Q: What is the starting design, and how does it sit on its target?

A: It is an antibody Fv against a DUF2188 domain-containing protein from the Burkholderia cepacia complex.

Target: MDHDSFRVGDHEYRFNAVPLTDGGWTTSIVHIDHGKFPPNEQRVDGSKRFATEDDARAHAEVMAHDLAKRQLDETHE

Starting design: VH: EVQLVESGGGLIQPGGSLRLSCSASEFTVSDYFMTWVRQAPGKGLEWVSIIFIAGLTFYADSVKGRFSISRDDSRNTLYLQMNSLRAEDTAVYYCARLDFTFPFEYFNFDMDIWGQGTMVTVSS VL: QSALTQPPSASGSPGQSVTISCTGTRSDVGDDLNVSWYQQHPGKAPKLIISENSKRPSGVPARFSGSKSGNRASLTVSGLQTEDEADYYCSSFVFDYFKLVFGTGTKVTVL

Folding the sequences together gives this model.
Amino acid sequence: MDHDSFRVGDHEYRFNAVPLTDGGWTTSIVHIDHGKFPPNEQRVDGSKRFATEDDARAHAEVMAHDLAKRQLDETHE
Amino acid sequence: EVQLVESGGGLIQPGGSLRLSCSASEFTVSDYFMTWVRQAPGKGLEWVSIIFIAGLTFYADSVKGRFSISRDDSRNTLYLQMNSLRAEDTAVYYCARLDFTFPFEYFNFDMDIWGQGTMVTVSS
Amino acid sequence: QSALTQPPSASGSPGQSVTISCTGTRSDVGDDLNVSWYQQHPGKAPKLIISENSKRPSGVPARFSGSKSGNRASLTVSGLQTEDEADYYCSSFVFDYFKLVFGTGTKVTVL
């Protein structure tokens, strides 16, 4: 849907702003591990509220990159 | 070497327009958050604009509506389009590459690579 | 102004320590400030010297150290040397407004 994504190796991160019923916005990230069969899909929703779609989308982008960086660190165990 | 080189500065009259370029070597501009920072003669650093990896843009209040940040992936180059220039826009303009830092609740950006700067003078 | 506030100047003799503060408002940065510090010599671009309040990038001398408490960050230059004479800026991202901000800047003079 209306989202951006990037990949790091087999891992895909989709991030989006999600409208709330009261007129605000929050964040959603979907992490897809294409190295699994079937692909492993996990959803990470944000807990913060934003006044505009752009602010939520910008925050979601940072959250997704942070998640990817943490995932990379875990694979270097 | 990893570097940024600004160009396009010069002397311009108030109300004029100017486009700054920032060419990157040994890294891909669209893989990074990128920013413009300016410094008026004898003054401190002032943030101007940021472009996110996914393309969202944000601006300082002093330039919002007049300046536009963009990039061209085929040229590996960041741009700052400056319109309706004013005397207070006179400054050295730097581009810089950003790397975000932890923890994510209170993340920040490091400007880890800077260009040498290009001088913009707005004068009659 | 929502800028980070720094003293305009600080000075010390060679071998002494100089500490520079960087203070944000609670409304701008809350209780947990995260800053980077930059050194700028005259006519040069700024250089990153402290990341994440206290981490030194590769190649930055150990005499540069940073710390943070609440909305106040500090840069300390111990064992002051003549080449440390420069302008110093803190910087933070105010994510509630998606704005990158610099401190007001501190000129360090070595006497």
């Amino acid at each position: 849907m209306d989202h951006d994504s990037f990949r790091v190796g087999d891992h895909e991160y989709r991030f989006n702003a999600v409208p709330l019923t009261d007129g605000g916005w929050t964040t959603s990230i979907v992490h897809i591990d294409h190295g699994k069969f079937p692909p492993n899909e996990q959803r990470v929703d944000g807990s913060k509220r934003f006044a505009t779609e752009d602010d939520a989308r910008a925050h979601a982008e940072v959250m997704a990159h942070d998640l990817a960086k943490r995932q990379l660190d875990e694979t270097h165990e | 070497e990893v570097q940024l080189v600004e160009s396009g500065g010069g002397l311009i009259q108030p109300g004029g327009s100017l486009r700054l370029s920032c060419s990157a070597s040994e890294f891909t501009v669209s893989d990074y958050f990128m920013t413009w920072v300016r410094q008026a003669p004898g003054k401190g650093l002032e943030w101007v604009s940021i472009i996110f990896i996914a393309g969202l843009t944000f601006y300082a209040d002093s330039v919002k509506g007049r300046f536009s940040i963009s990039r061209d992936d085929s040229r590996n180059t960041l741009y700052l389009q400056m319109n309706s220039l004013r005397a207070e826009d006179t400054a050295v303009y730097y581009c810089a590459r950003l790397d975000f830092t932890f923890p994510f609740e209170y993340f920040n950006f490091d400007m880890d690579i800077w260009g040498q700067g290009t001088m913009v003078t707005v004068s009659s | 102004q929502s800028a980070l506030t720094q003293p305009p100047s600080a000075s010390g003799s060679p071998g002494q320590s100089v500490t520079i503060s960087c203070t944000g408002t609670r409304s701008d940065v809350g209780d947990d400030l995260n800053v980077s510090w930059y050194q700028q010599h005259p006519g040069k671009a700024p250089k990153l010297i402290i990341s994440e309040n206290s981490k030194r990038p590769s190649g930055v001398p150990a005499r540069f150290s940073g710390s943070k408490s609440g909305n106040r960050a500090s840069l300390t230059v111990s064992g002051l040397q003549t080449e440390d004479e420069a302008d110093y800026y803190c910087s933070s991202f105010v994510f509630d407004y998606f704005k990158l901000v610099f401190g007001t800047g501190t000129k360090v003079t070595v006497l």

Numbering is sequential along each chain. All structures and binding effects here, however plausible, are computed rather than measured.

The Fv grips a target helix running from Asp54 to Arg70. Heavy-chain CDR-H1 and CDR-H2 gather around target Ala58 and Glu61, CDR-H3 phenylalanines cover Val62 through Lys69, and light-chain Phe98 lies near target Phe50 and His59.

Q: What are heavy-chain Phe52 to Leu and Tyr106 to Asp likely to do to binding?

A: Likely enhance it, so both enter the parent sequence. Leu52 keeps the ring's contacts with target Ala58 and Glu61. In CDR-H3, Tyr106 has no lasting contact, whereas Asp106 forms a salt bridge with target Lys48. That pairing may help, but neither edit appears alone.

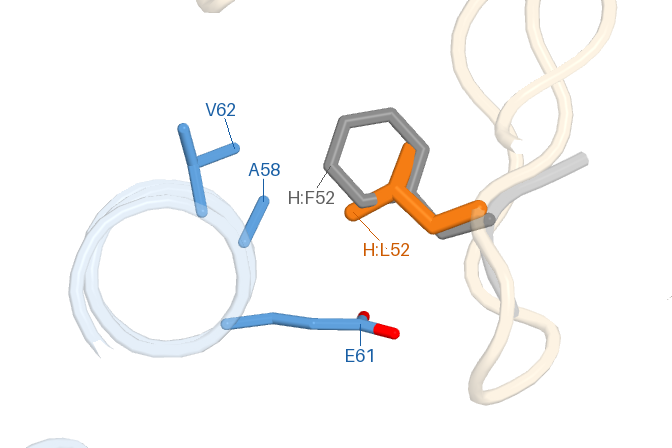
Heavy-chain Phe52 to Leu beside target Ala58, Glu61 and Val62, with the old side chain gray, the new orange and target residues blue. The close-ups each come from a single predicted structure, whose polar contacts are dashed; the text counts only contacts that most of the models share.

Q: Do heavy-chain Ala54 to Leu and light-chain Phe98 to Ile weaken binding?

A: Yes, it is predicted to be far weaker, with no reliable placement. In the parent sequence, Ala54 nestles against target Phe15, its backbone hydrogen-bonded to Glu61, while Phe98 covers target Ala58, His59 and Val62. Leucine may crowd its site, or isoleucine may cover too little.

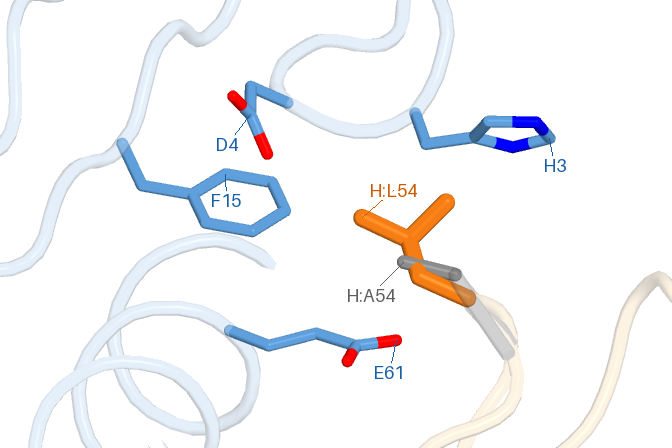
Heavy-chain Ala54 to Leu near target Phe15 and Glu61.

Q: Is heavy-chain Leu56 to Thr an improvement over the parent sequence?

A: No, it's a predicted step backward. Leu56 in CDR-H2 rests on target Arg57 and Ala58, whereas threonine touches only Asp54, and heavy-chain Glu105 loses some contacts too. A longer nonpolar side chain seems to cover this end of the helix better.

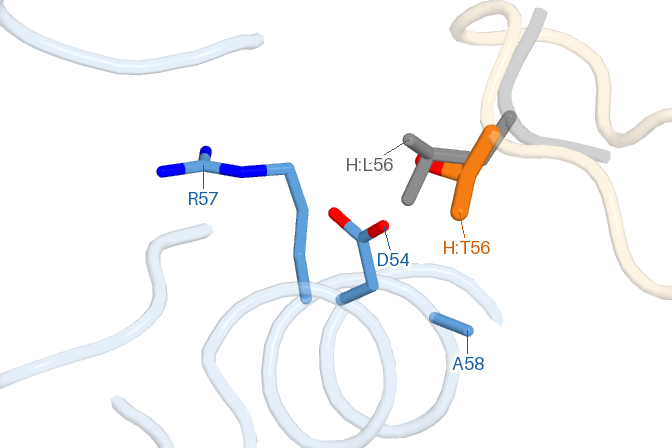
Heavy-chain Leu56 to Thr beside target Asp54, Arg57 and Ala58.

Q: What are heavy-chain Glu105 to Asp and light-chain Asp96 to Thr likely to do?

A: Likely diminish binding sharply, leaving the pose uncertain. Glu105 hydrogen-bonds to target Ser47 and Lys48, which the shorter aspartate may struggle to reach. Asp96 only grazes target Asp55, though its edit could also contribute.

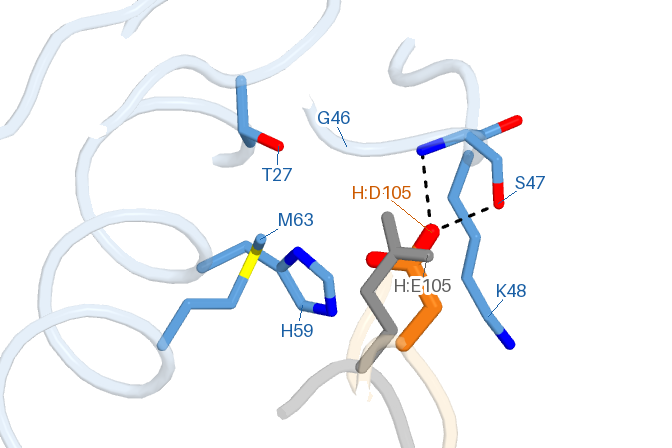
Heavy-chain Glu105 to Asp near target Gly46, Ser47, Lys48 and Met63.

Q: Do heavy-chain Phe100 to Gln and Phe107 to His make a weaker binder?

A: Yes, much weaker in the prediction, with no dependable pose. Phe100 lies across target Val62, His65 and Asp66, and Phe107 meets His59 and Val62. Polar replacements probably suit the nonpolar surface around that valine poorly.

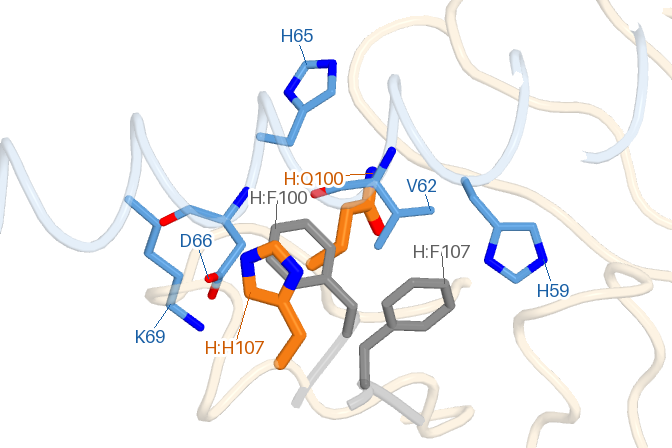
Heavy-chain Phe100 to Gln and Phe107 to His, overlaid on the earlier pose, near target His59, Val62 and His65.

Q: Is the candidate with heavy-chain Phe33 to His and Leu52 to Thr an improvement?

A: No, it's a large predicted step backward, and its position is unresolved. Phe33 covers target Glu61 and Val62, and Leu52 covers Ala58 and Glu61. Both edits add polarity, plausibly spoiling a snug hydrophobic fit.

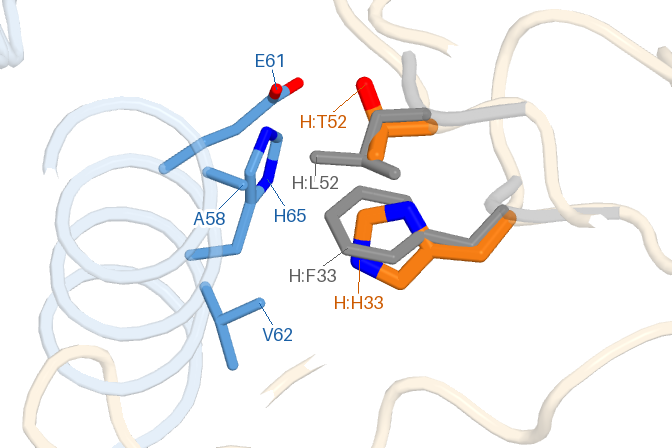
Heavy-chain Phe33 to His and Leu52 to Thr, overlaid on the earlier pose, near target Ala58, Glu61 and Val62.

Q: What should heavy-chain Ala54 to Asn and light-chain Phe95 to Leu do to binding?

A: Likely diminish it greatly; no convincing pose emerges. Asparagine adds bulk where Ala54 meets target Phe15, and leucine removes the CDR-L3 ring lying against target His59. Either could be responsible.

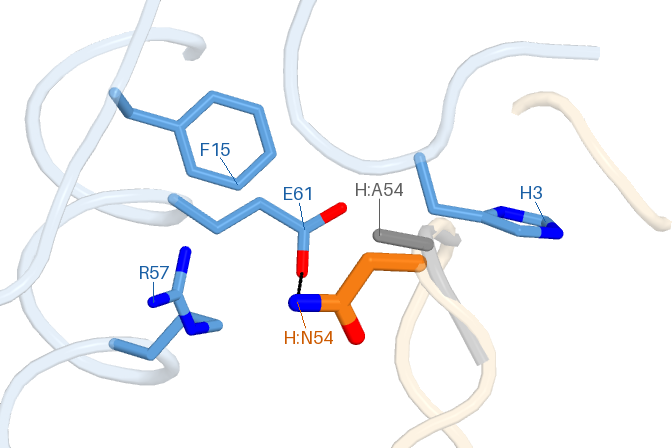
Heavy-chain Ala54 to Asn near target Phe15, Arg57 and Glu61.

Q: Do heavy-chain Phe33 to Ile and light-chain Phe93 to Ser weaken binding?

A: Yes, severely by prediction, and the Fv has no trustworthy placement. The edits remove rings from target Glu61 and Val62, and from His59, respectively. Isoleucine stays hydrophobic, so lost shape at heavy-chain 33 or lost cover at light-chain 93 may matter.

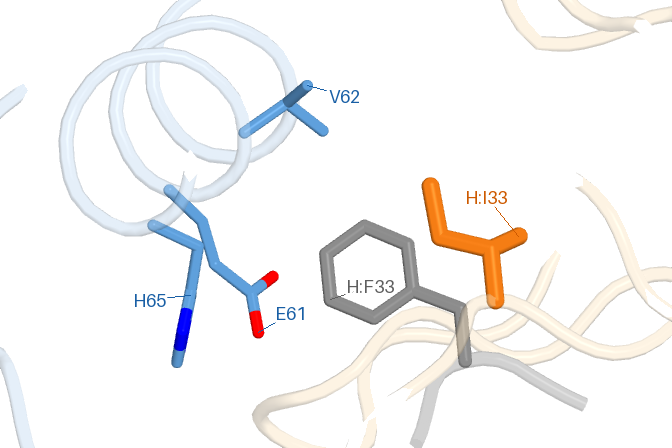
Heavy-chain Phe33 to Ile beside target Glu61, Val62 and His65.

Q: Is light-chain Tyr97 to Gly an improvement?

A: Yes, a predicted improvement, and it joins the parent sequence. Both residues merely brush target Asp55, so direct contacts don't explain it. Heavy-chain Phe104 gains target Leu67, while heavy-chain Glu105 loses a hydrogen bond to Lys48. Glycine may let CDR-L3 settle more comfortably.

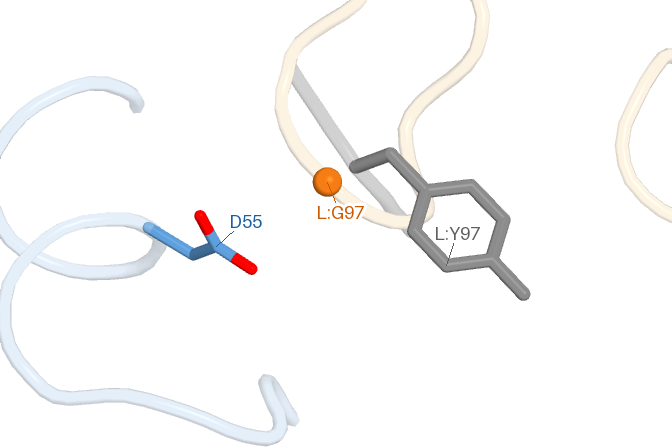
Light-chain Tyr97 to Gly near target Asp55.

Q: What's light-chain Asp96 to Glu likely to do?

A: Likely nothing, and the parent sequence stands. Aspartate has no lasting contact here, and glutamate just skims target Asp55. The charge is unchanged, and the extra length appears to offer little.

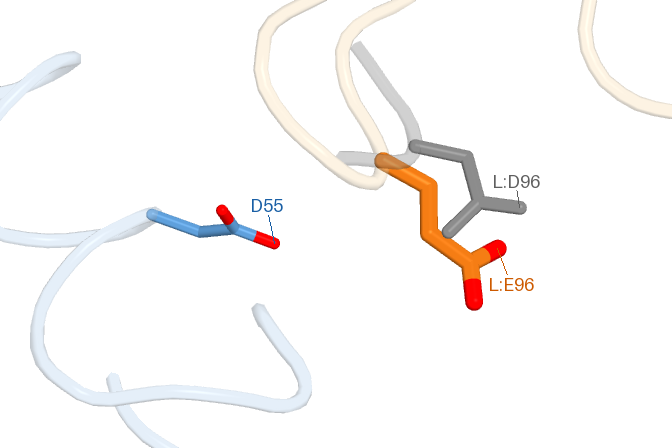
Light-chain Asp96 to Glu near target Asp55.

Q: Do heavy-chain Phe102 to Val and Phe104 to Gly make a weaker binder?

A: No, a far stronger one is predicted, and both carry forward. Phe102 touches target Asp66 and Lys69; valine meets Met63 and Asp66 and makes a backbone hydrogen bond to Arg70. Gly104 gives up the ring's contacts with target Val44, Met63, Asp66 and Leu67, and heavy-chain Glu105 lets go of Ser47. However, heavy-chain Phe100 gains a backbone bond to target Lys69, and Phe107 reaches Met63. Together, the smaller residues may seat CDR-H3 better along the helix.

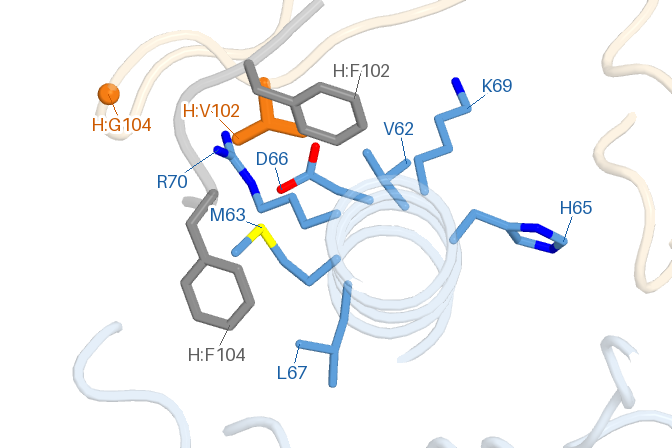
Heavy-chain Phe102 to Val and Phe104 to Gly near target Met63, Asp66, Leu67 and Arg70.

Q: Is the candidate with heavy-chain Asp99 to Glu and Phe109 to Trp an improvement?

A: No, it's expected to be a step backward. Asp99's salt bridge to target Lys69 fades to a glancing contact. Trp109 presses on target Val62, which phenylalanine scarcely reaches, but its bulk may disturb the loop.

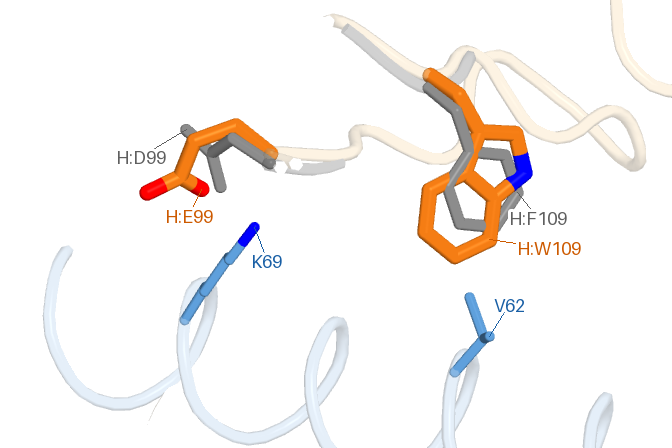
Heavy-chain Asp99 to Glu and Phe109 to Trp near target Val62 and Lys69.

Q: What are heavy-chain Asp99 to Glu and Phe107 to Ile likely to do?

A: Likely nothing much, so neither is kept. Glu99 loses target Lys69, while Ile107 keeps Val62 and Met63 but drops His59. The salt bridge looks dispensable, which points to tryptophan as the previous candidate's problem.

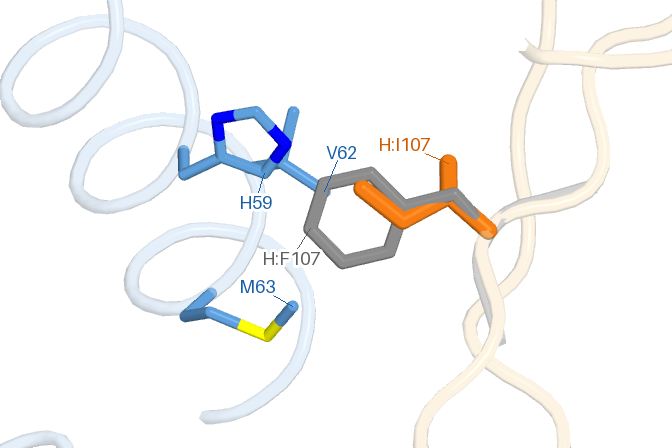
Heavy-chain Phe107 to Ile beside target His59, Val62 and Met63.

Q: Do heavy-chain Ala54 to Ser and Phe107 to Ile weaken binding?

A: No, predicted binding is about unchanged, and the parent sequence stays. Serine loses target Phe15 but adds a side-chain hydrogen bond to Glu61, keeping the backbone one. Ile107 again holds target Val62 and Met63. Serine's small size may let it fit where leucine and asparagine might not.

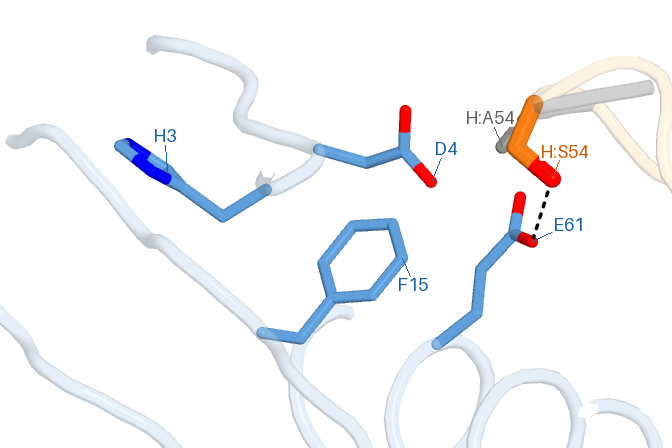
Heavy-chain Ala54 to Ser near target Phe15 and Glu61.

Q: Is heavy-chain Phe107 to Ile alone an improvement?

A: No, it's predicted to be on par and isn't adopted. Losing target His59 seems to cost little while Val62 and Met63 stay covered. This also suggests that Glu99 and Ser54 are each roughly neutral.

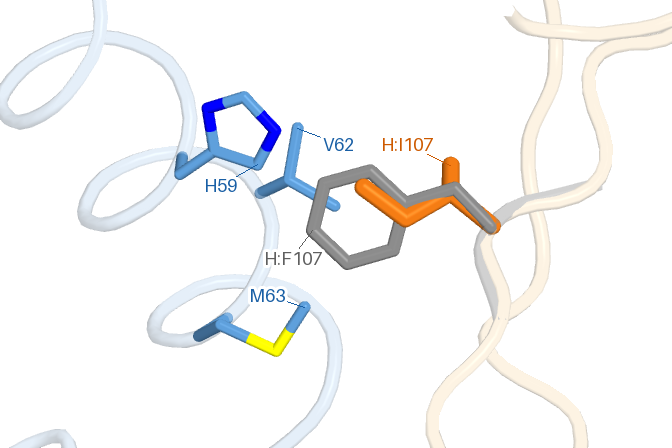
Heavy-chain Phe107 to Ile near target His59, Val62 and Met63.

Q: What's heavy-chain Val102 to Asn likely to do to binding?

A: Likely diminish it greatly. Asparagine loses valine's contacts with target Met63, Asp66 and Arg70, and heavy-chain Phe107 slips off Met63, though heavy-chain Asp106 regains its salt bridge to Lys48. The side chains are similar in size, so nonpolar character probably matters.

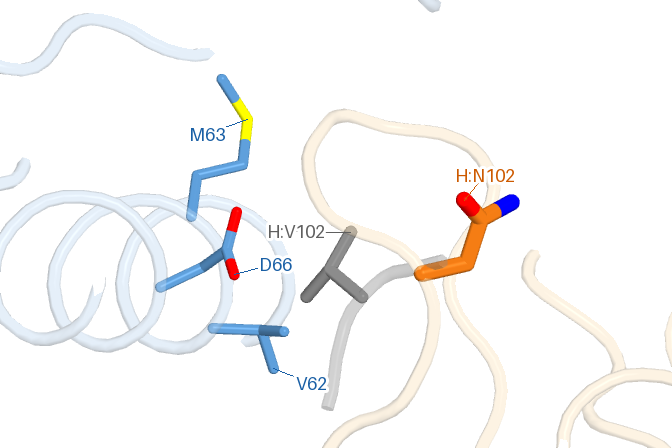
Heavy-chain Val102 to Asn beside target Val62, Met63 and Asp66.

Q: Do light-chain Phe95 to Leu and Asp96 to Arg make a weaker binder?

A: Yes, far weaker as modelled, with no settled pose. Phe95 now contacts target Lys48, Phe50 and His59. Arginine would remove Asp96's like-charge clash with target Asp55, yet any benefit is hidden. Both candidates with Leu95 fare badly, suggesting the ring matters, though neither isolates it.

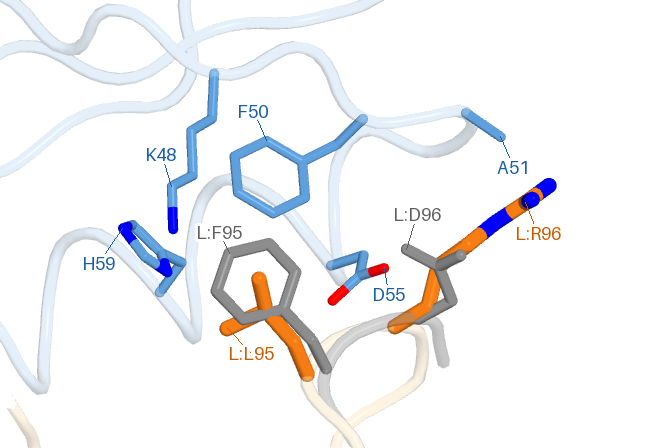
Light-chain Phe95 to Leu and Asp96 to Arg, overlaid on the earlier pose, near target Lys48, Phe50, Asp55 and His59.

Q: Which design comes out best?

A: The one carrying heavy-chain Phe52 to Leu, Phe102 to Val, Phe104 to Gly and Tyr106 to Asp, plus light-chain Tyr97 to Gly. It has a confidently modelled interface and is predicted to bind far better than the start.

Final design: VH: EVQLVESGGGLIQPGGSLRLSCSASEFTVSDYFMTWVRQAPGKGLEWVSIILIAGLTFYADSVKGRFSISRDDSRNTLYLQMNSLRAEDTAVYYCARLDFTVPGEDFNFDMDIWGQGTMVTVSS VL: QSALTQPPSASGSPGQSVTISCTGTRSDVGDDLNVSWYQQHPGKAPKLIISENSKRPSGVPARFSGSKSGNRASLTVSGLQTEDEADYYCSSFVFDGFKLVFGTGTKVTVL

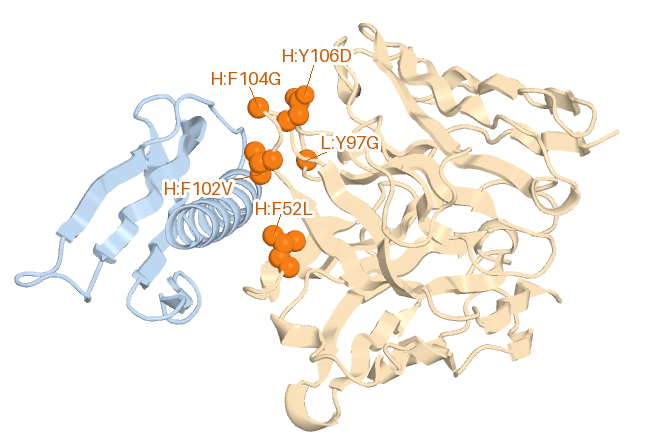
The final complex, target pale blue and binder pale orange, with side chains that differ from the start as orange spheres.

Q: What does this target want from a binder?

A: The predictions favor nonpolar cover over target Ala58, His59, Val62 and Met63, with backbone hydrogen bonds to Asp55, Glu61, Lys69 and Arg70. On the heavy chain, that means phenylalanine at 33 and 100, leucine at 52 and 56, alanine or serine at 54, phenylalanine or isoleucine at 107, and valine at 102 paired with glycine at 104. On the light chain, they favor glycine at 97 and keeping the rings at 93, 95 and 98, though those rings change only alongside other edits.

They disfavor polar replacements at heavy-chain 56 and 102, and probably elsewhere in the hydrophobic patch, as well as added bulk at heavy-chain 54 and 109. Salt bridges appear secondary, and more contact does not always mean better predicted binding.